The surface that the binder covers is an exposed strand of a spore coat protein U domain-containing protein from Alphaproteobacteria, together with the loop leading into it and a neighboring patch of leucine and serine side chains. A 70-residue minibinder lays its third strand along the target strand and rests its second helix beside it. All structures here are models, and the effects on binding are computed estimates that no experiment has tested.

Target sequence: MIGAILALVPSFAYSASGIVPFRGEVMSTCAITVDRAGTLAISPDYTILSSTQSGGMAGQVSILASGVGYSVSTSAPASFSSAPPTGNSHVTFASIYSASGATTALNVPGTTMTPLVSGLTDLSVDLTATKSSGVFQSGTYAADVIVTCE

Starting binder sequence: DEELIKEFYDRLKEKLPDVDITLKPEKRKKGKRTEVFVAIKKGDTEFMQINNLPPQVIDMLVDFVDEKLQ

Computed backbone of the complex, before any changes:
Amino acid sequence: MIGAILALVPSFAYSASGIVPFRGEVMSTCAITVDRAGTLAISPDYTILSSTQSGGMAGQVSILASGVGYSVSTSAPASFSSAPPTGNSHVTFASIYSASGATTALNVPGTTMTPLVSGLTDLSVDLTATKSSGVFQSGTYAADVIVTCE
Amino acid sequence: DEELIKEFYDRLKEKLPDVDITLKPEKRKKGKRTEVFVAIKKGDTEFMQINNLPPQVIDMLVDFVDEKLQ
């Protein structure tokens, strides 16, 4: 007897509704530190100075990315910042990098951007300077690779 | 902006009171937005660069600096 009385009531319900807005911000950062400078070693024919030659060492960089939307790339220099006379004649530079940790990538050409995964990424940076004419004379060479997070 | 940089510096000095730390903030325009870059120097050597300093990440950044200066 106490059946579906509610089912027979016409829907005269006047509902009131309101919008409760929610707003949040997700902010992020990218921090770069150099853990170890790279070392260039000379090739047997004296035409290549590279971190990948025997006796060379890649540079090491740590990157902390908080959130998403940052990418990393490297920029090889146009010339040595310090070199013996003629050291900057007929020389070209190329950089490559590899990433491990939160972000993984292997032997990426330097100017190619790699999206960073949130967290700590370790970057190994290699630099190669190649003489297209002549050889590298004895002396001290220095070069800078720029690592950019943007 | 300046308040966040001061808070970051104060937290760094609390965590690393014996380390000679200097912050070099710079505002750079990127299109319509102004971004805050912060370089961290130990003595005269810049050892870290931070691209953006929002308040929510200050503790994480302090811990990162501490880890790298161990």
């Amino acid at each position: 007897m106490i059946g579906a009385i509610l089912a027979l009531v016409p829907s005269f319900a006047y509902s009131a509704s309101g919008i409760v807005p929610f707003r949040g911000e997700v902010m992020s950062t990218c921090a770069i530190t150099v853990d170890r400078a790279g070392t260039l070693a000379i090739s047997p024919d004296y035409t290549i100075l590279s971190s990948t030659q025997s006796g060379g060492m890649a540079g090491q960089v740590s990157i902390l990315a908080s959130g998403v939307g940052y990418s990393v790339s490297t920029s090889a220099p146009a010339s040595f910042s310090s070199a013996p006379p003629t050291g900057n004649s007929h020389v070209t530079f190329a950089s490559i990098y590899s990433a491990s940790g939160a972000t993984t990538a292997l032997n990426v050409p330097g100017t190619t951007m790699t999206p960073l995964v949130s967290g700590l990424t370790d970057l190994s940076v290699d630099l190669t300077a190649t003489k297209s004419s002549g050889v590298f004379q004895s002396g001290t060479y220095a070069a800078d690779v720029i690592v950019t997070c943007e | 902006d300046e308040e966040l940089i001061k808070e970051f510096y104060d937290r760094l000095k609390e965590k690393l009171p014996d380390v000679d730390i200097t912050l070099k903030p710079e505002k750079r325009k990127k299109g319509k937005r102004t971004e805050v870059f912060v370089a961290i120097k130990k003595g005269d050597t810049e050892f870290m660069q931070i691209n953006n300093l929002p308040p929510q990440v200050i503790d994480m950044l302090v811990d990162f600096v501490d880890e790298k200066l161990q």

In the starting model, binder residues F47, Q49 and N51 make backbone hydrogen bonds to target residues T33, I32 and C30, while binder M48 and I50 lie against target A31. The following binder loop meets target M27, S28 and T29. From the helix, binder V57, M60, L61, F64 and K68 face the target. This design is the initial running best, and each candidate is built on the running best and compared with it.

The first candidate combines F47H and M48E, and the predicted effect on binding is strongly unfavorable. Both positions lie in the binder's third strand, where the F47 backbone bonds to target T33 and M48 packs against target A31 and T33. The variant yields no reliable bound arrangement. A glutamate may be costly against these small, uncharged residues, but the two mutations cannot be judged separately. Neither is kept.

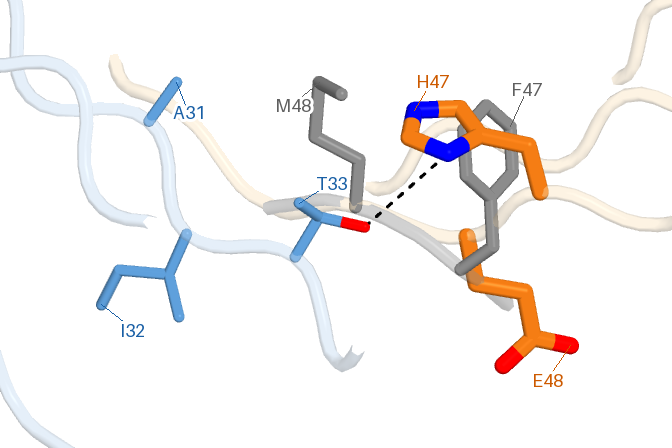
Binder mutations F47H and M48E beside target A31, I32 and T33, with old side chains in gray, new ones in orange and target residues in blue. Throughout, dashed lines are the polar contacts of just the one model drawn; only those that persist from model to model count as bonds in the text.

The F64V variant is expected to bind much less strongly. From the binder's second helix, the phenylalanine ring spans target A31, T33, S62, L64 and L120, bridging the paired strand and the leucine patch. With valine, the model finds no dependable placement. Valine is also nonpolar, but it is short and a poorer helix former, so it likely cannot cover the same area. F64 stays.

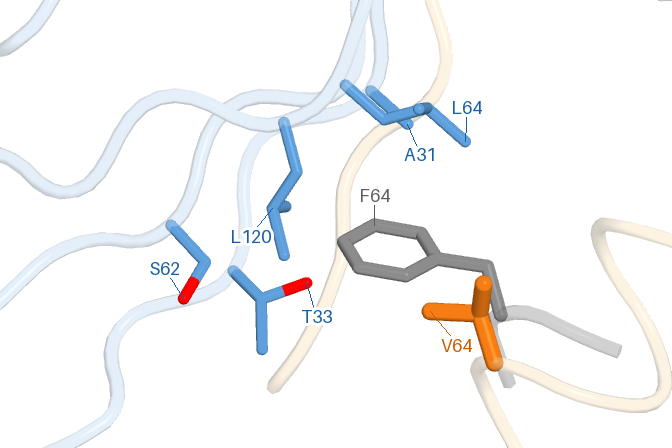
Binder F64V with target A31, T33, S62, L64 and L120.

The Q49F variant is predicted to bind the target worse. Glutamine and phenylalanine make the same backbone hydrogen bond from the binder's third strand to target I32, and the ring adds no steady contact. The contacts do not explain the decline, and the starting design remains the running best.

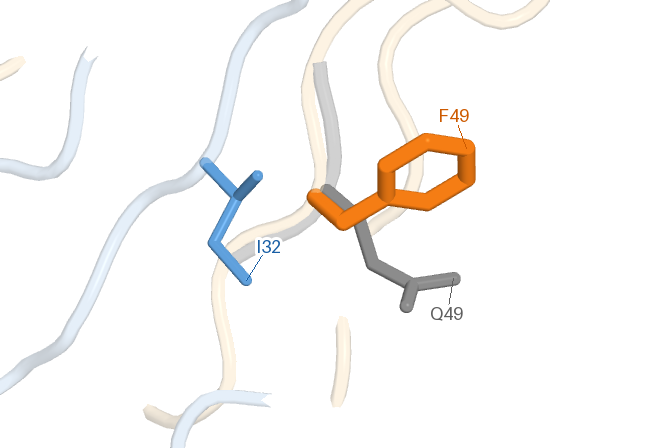
Binder Q49F next to target I32.

Pairing Q56L with L61F, both in the second helix, is computed to be highly unfavorable. Binder Q56 only grazes target M27, whereas L61 packs against target T29. The mutated binder has no well-defined position on the target. A rigid ring may crowd the space that leucine fills, although the loss of the polar glutamine could also matter. Both mutations are dropped.

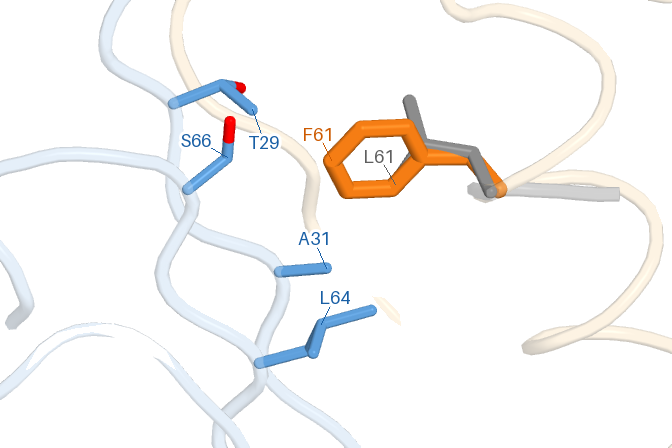
Binder L61F among target T29, A31, L64 and S66.

The variant carrying P54L and P55E is predicted to bind much more strongly. Leucine at binder loop position 54 packs against target M27 and S28, as proline did. At the start of the helix, P55 brushed M27, and the glutamate has no lasting target contact. The new interactions arise in the binder's second strand, where R33 now lies against target E25 and M27 and forms a salt bridge with E25. Removing consecutive prolines may let the binder settle differently against the target loop, though neither mutation can be credited alone. This candidate becomes the running best.

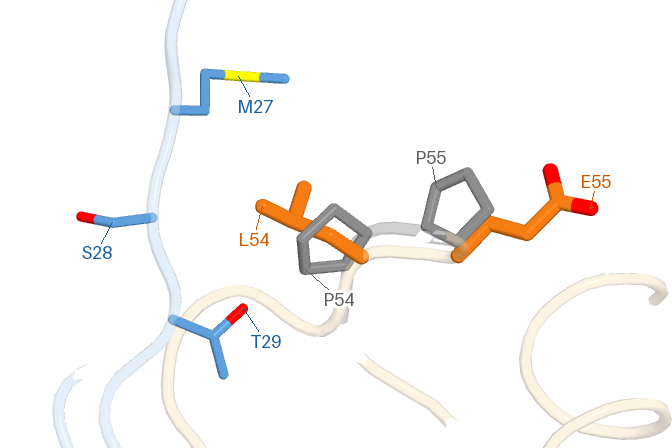
Binder P54L and P55E near target M27, S28 and T29.

With V57L and K68R together, the binder is expected to bind the target far worse. In the running best, helix residue V57 rests on target T29. Farther along the helix, K68 packs against target T33, forms a salt bridge with D35 and donates a hydrogen bond to S62. No trustworthy complex emerges for the variant. Both mutations preserve chemical character while adding bulk, which suggests that fit matters at one or both sites. Neither is carried forward.

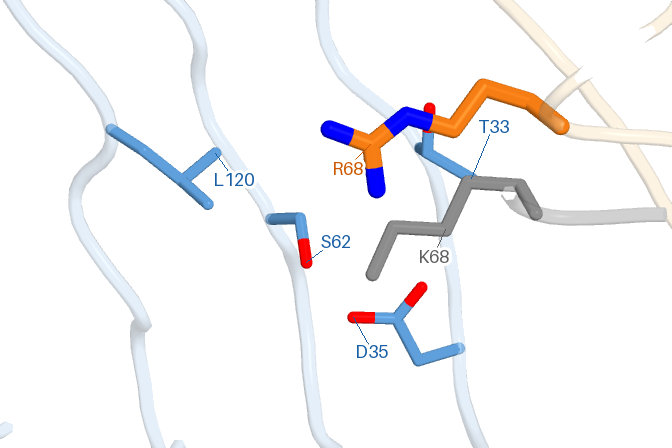
Binder K68R with target T33, D35, S62 and L120.

For M60T, the predicted effect is strongly unfavorable. The long, flexible methionine reaches from the binder helix to target L64 and S66, and with threonine the binder's placement becomes uncertain. A short, partly polar side chain branched near the backbone probably covers the leucine poorly, and may also weaken the helix. M60 is retained.

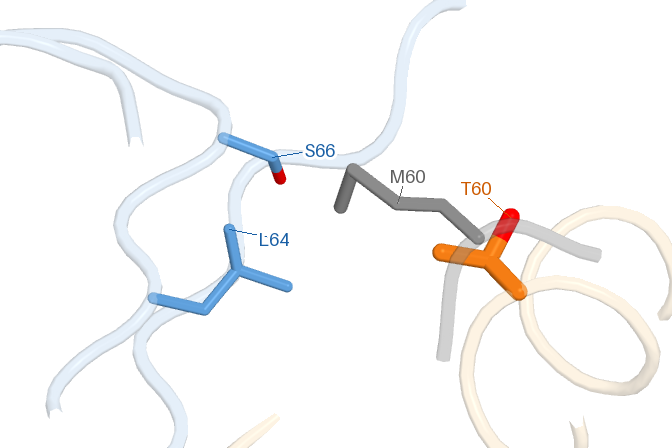
Binder M60T beside target L64 and S66.

The L61A variant is computed to bind far less strongly. Binder L61 packs against target T29, and trimming it to a methyl group leaves no convincing bound model. Alanine suits a helix well, so lost packing, against the target or within the binder, is the likelier cause. Together with the earlier pair containing L61F, this hints at a space that fits leucine. The running best is unchanged.

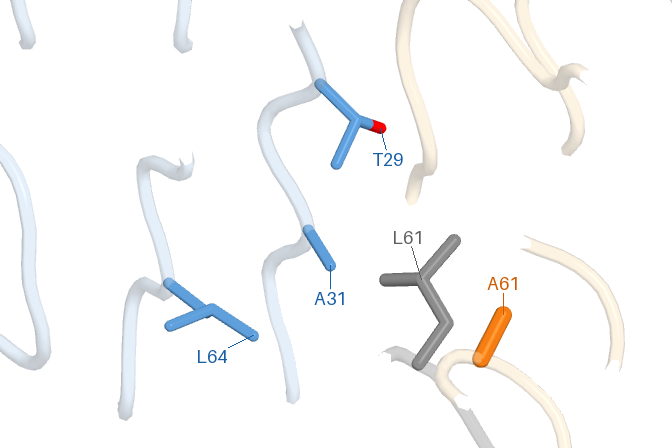
Binder L61A with target T29, A31 and L64.

The L53Y variant is predicted to bind the target much worse. Binder L53, in the loop between strand and helix, makes only glancing contact with target T29, yet the tyrosine variant cannot be placed reliably. So marginal a contact does not account for the result, and the larger ring may instead disturb the binder's own loop. Leucine stays.

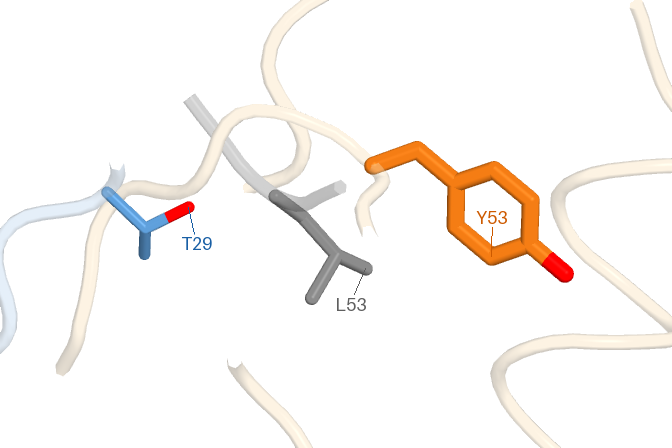
Binder L53Y near target T29, with the variant laid onto the earlier design's pose.

The combination of L54S and F64M is computed to be very unfavorable. Serine at binder position 54 still touches target M27 but gives up S28. Methionine at 64 keeps target S62 and L64 but no longer reaches A31, T33 or L120. Elsewhere, binder R33 stops packing on target E25, M60 leaves L64, and N51 loses a backbone hydrogen bond to Y70. Binder Q56 gains contact with target M27 and the E25 backbone, and K68 bonds to the V34 backbone. These gains apparently cannot offset the thinner nonpolar packing, and both mutations are set aside.

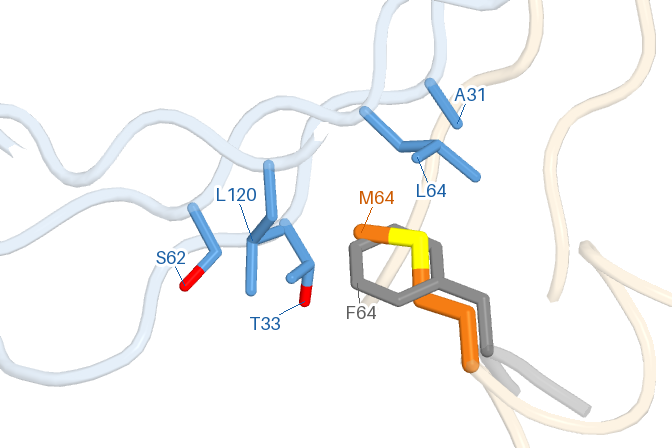
Binder F64M with target A31, T33, S62, L64 and L120.

The Q49W variant is predicted to bind more strongly. Tryptophan keeps the backbone hydrogen bond from the binder's third strand to target I32 and adds no steady side-chain contact, while binder N51 loses touch with target Y70. The contacts leave the gain unexplained. Aromatic character alone seems insufficient, since phenylalanine was predicted to weaken the starting design. Q49W joins P54L and P55E in the running best.

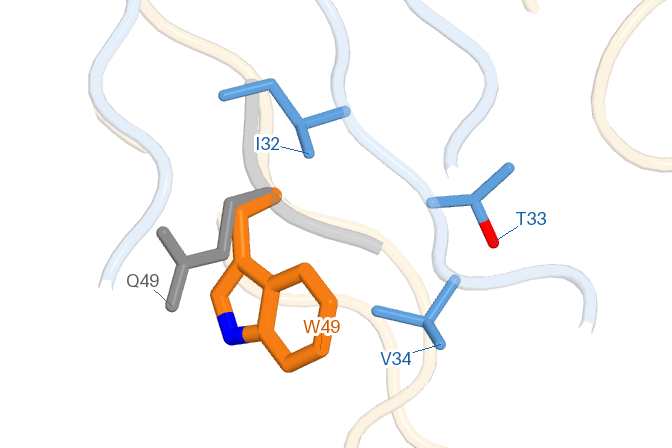
Binder Q49W alongside target I32, T33 and V34.

The variant with N52E and F64K is expected to bind the target far worse. In the binder loop, N52 bonds through its side chain to the backbone of target S28, and through its own backbone to T29. Glutamate lacks the amide's hydrogen-bond donor, and lysine brings a charge to the largely nonpolar patch that F64 covers. Either change could explain why the model settles on no clear complex. Neither is adopted.

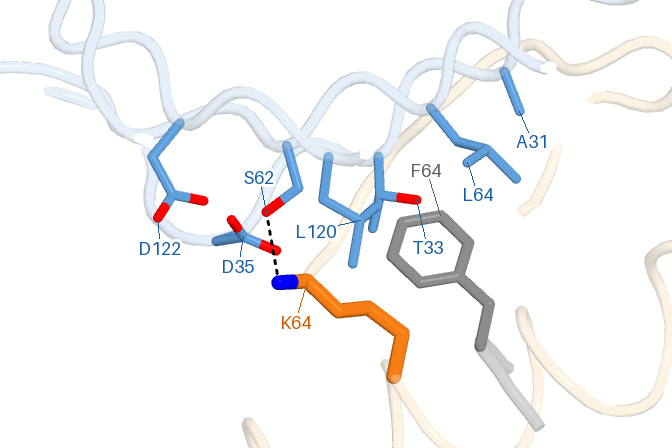
Binder F64K with target A31, T33, D35, S62, L64, L120 and D122.

The predicted effect of E46V is strongly unfavorable. Binder E46, in the third strand, has no persistent contact with the target, yet the valine variant lacks a dependable binding mode. Interface contacts offer no explanation, though an effect on the binder's own structure or charge is possible. E46 remains.

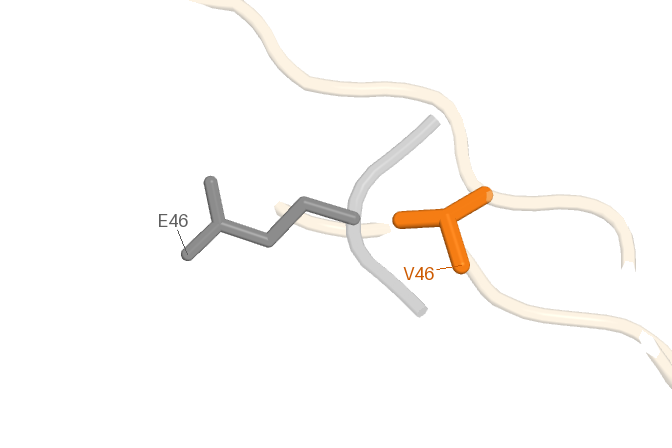
Binder E46V, laid onto the earlier design's pose, with no target residue close enough to be drawn.

The variant combining F47L and W49E is expected to bind much less strongly. Both binder strand positions keep their backbone hydrogen bonds, to target T33 and I32 respectively. Binder M48 gains packing on target A31 and N51 on Y70, while R33 loses its packing on E25. These modest shifts hardly explain so large a decline, but they show that intact strand pairing does not ensure a favorable prediction. The running best keeps F47 and W49.

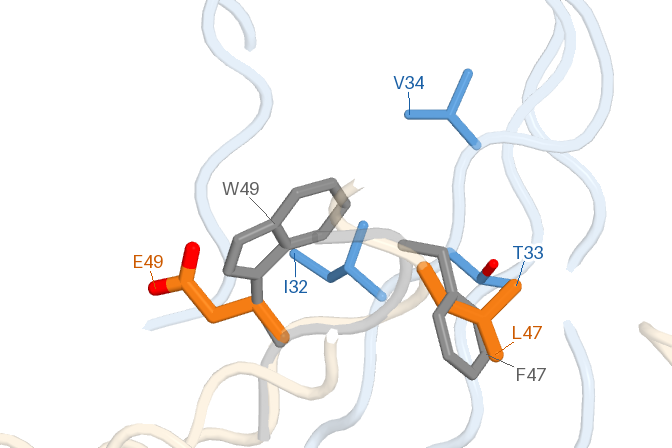
Binder F47L and W49E beside target I32, T33 and V34.

The W49L variant is predicted to bind the target far worse. Where W49 pairs with target I32 through the backbone, leucine gives no credible bound structure, although it offers the same backbone groups. The preference thus appears specific to tryptophan among the residues tried, rather than a general liking for nonpolar side chains. W49 stays.

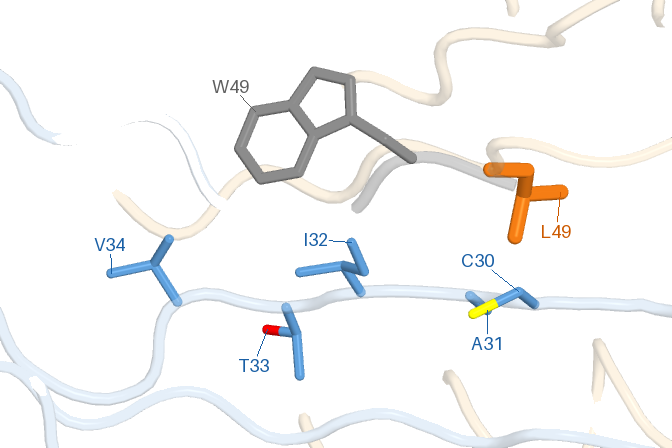
Binder W49L along target C30, A31, I32, T33 and V34.

For V57D, the predicted effect is favorable. Valine at this binder helix position only packs against target T29. Aspartate lies against both T29 and S66 and forms hydrogen bonds with them. Nearby, the backbone of binder L54 gains a hydrogen bond to target T29, and Q56 gains one to the M27 backbone. A short carboxylate plausibly suits these hydroxyl-bearing residues because it accepts hydrogen bonds that neither valine nor leucine can. The mutation enters the running best.

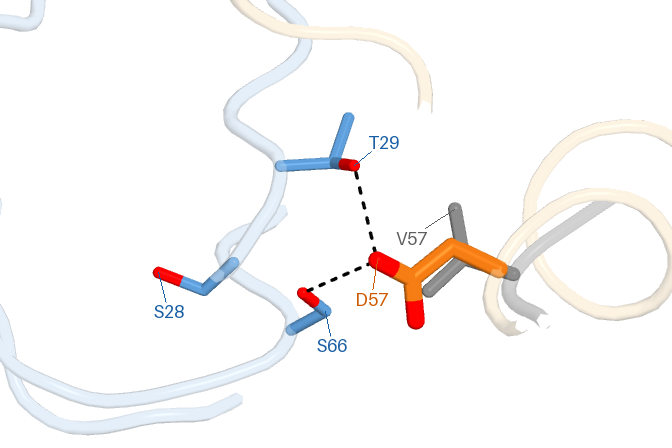
Binder V57D with target S28, T29 and S66.

The best design overall carries Q49W, P54L, P55E and V57D. It has a well-defined modeled interface and is predicted to bind far better than the starting design.

Final binder sequence: DEELIKEFYDRLKEKLPDVDITLKPEKRKKGKRTEVFVAIKKGDTEFMWINNLLEQDIDMLVDFVDEKLQ

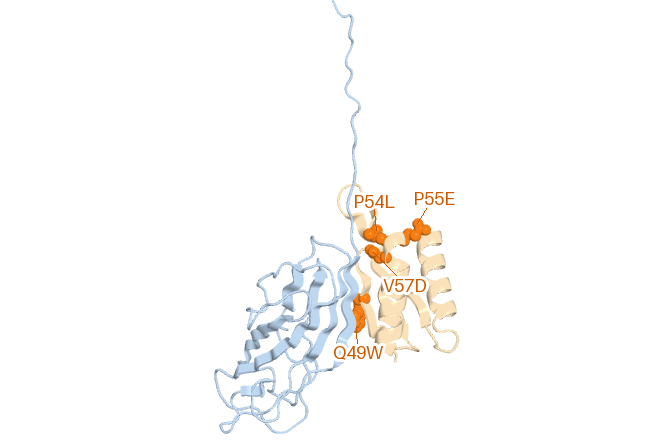
The whole final complex, with the target in pale blue, the binder in pale orange and the side chains that differ from the start as orange spheres.

For this target, the predictions favor a binder strand that pairs through positions 47, 49 and 51 with target T33, I32 and C30, with nonpolar M48 and I50 packing alongside and tryptophan at 49. On the helix, they favor substantial nonpolar side chains: methionine at 60 against target L64, leucine at 61 against T29, and phenylalanine at 64 across A31, T33 and the leucine patch. Polar partners flank this core, with binder D57 meeting the hydroxyls of target T29 and S66, K68 meeting D35, and R33 meeting E25. At the target loop, the favored arrangement retains binder N52 and uses leucine at 54 and glutamate at 55, a pair evaluated only together.

The predictions argue against shrinking binder positions 60, 61 or 64 and against phenylalanine or leucine at 49. More tentatively, because those mutations came in pairs, they discourage charges at 48 or 64 and extra bulk at 57, 61 or 68. They also favor keeping E46 and L53, where mutations are computed to be costly despite little or no contact with the target.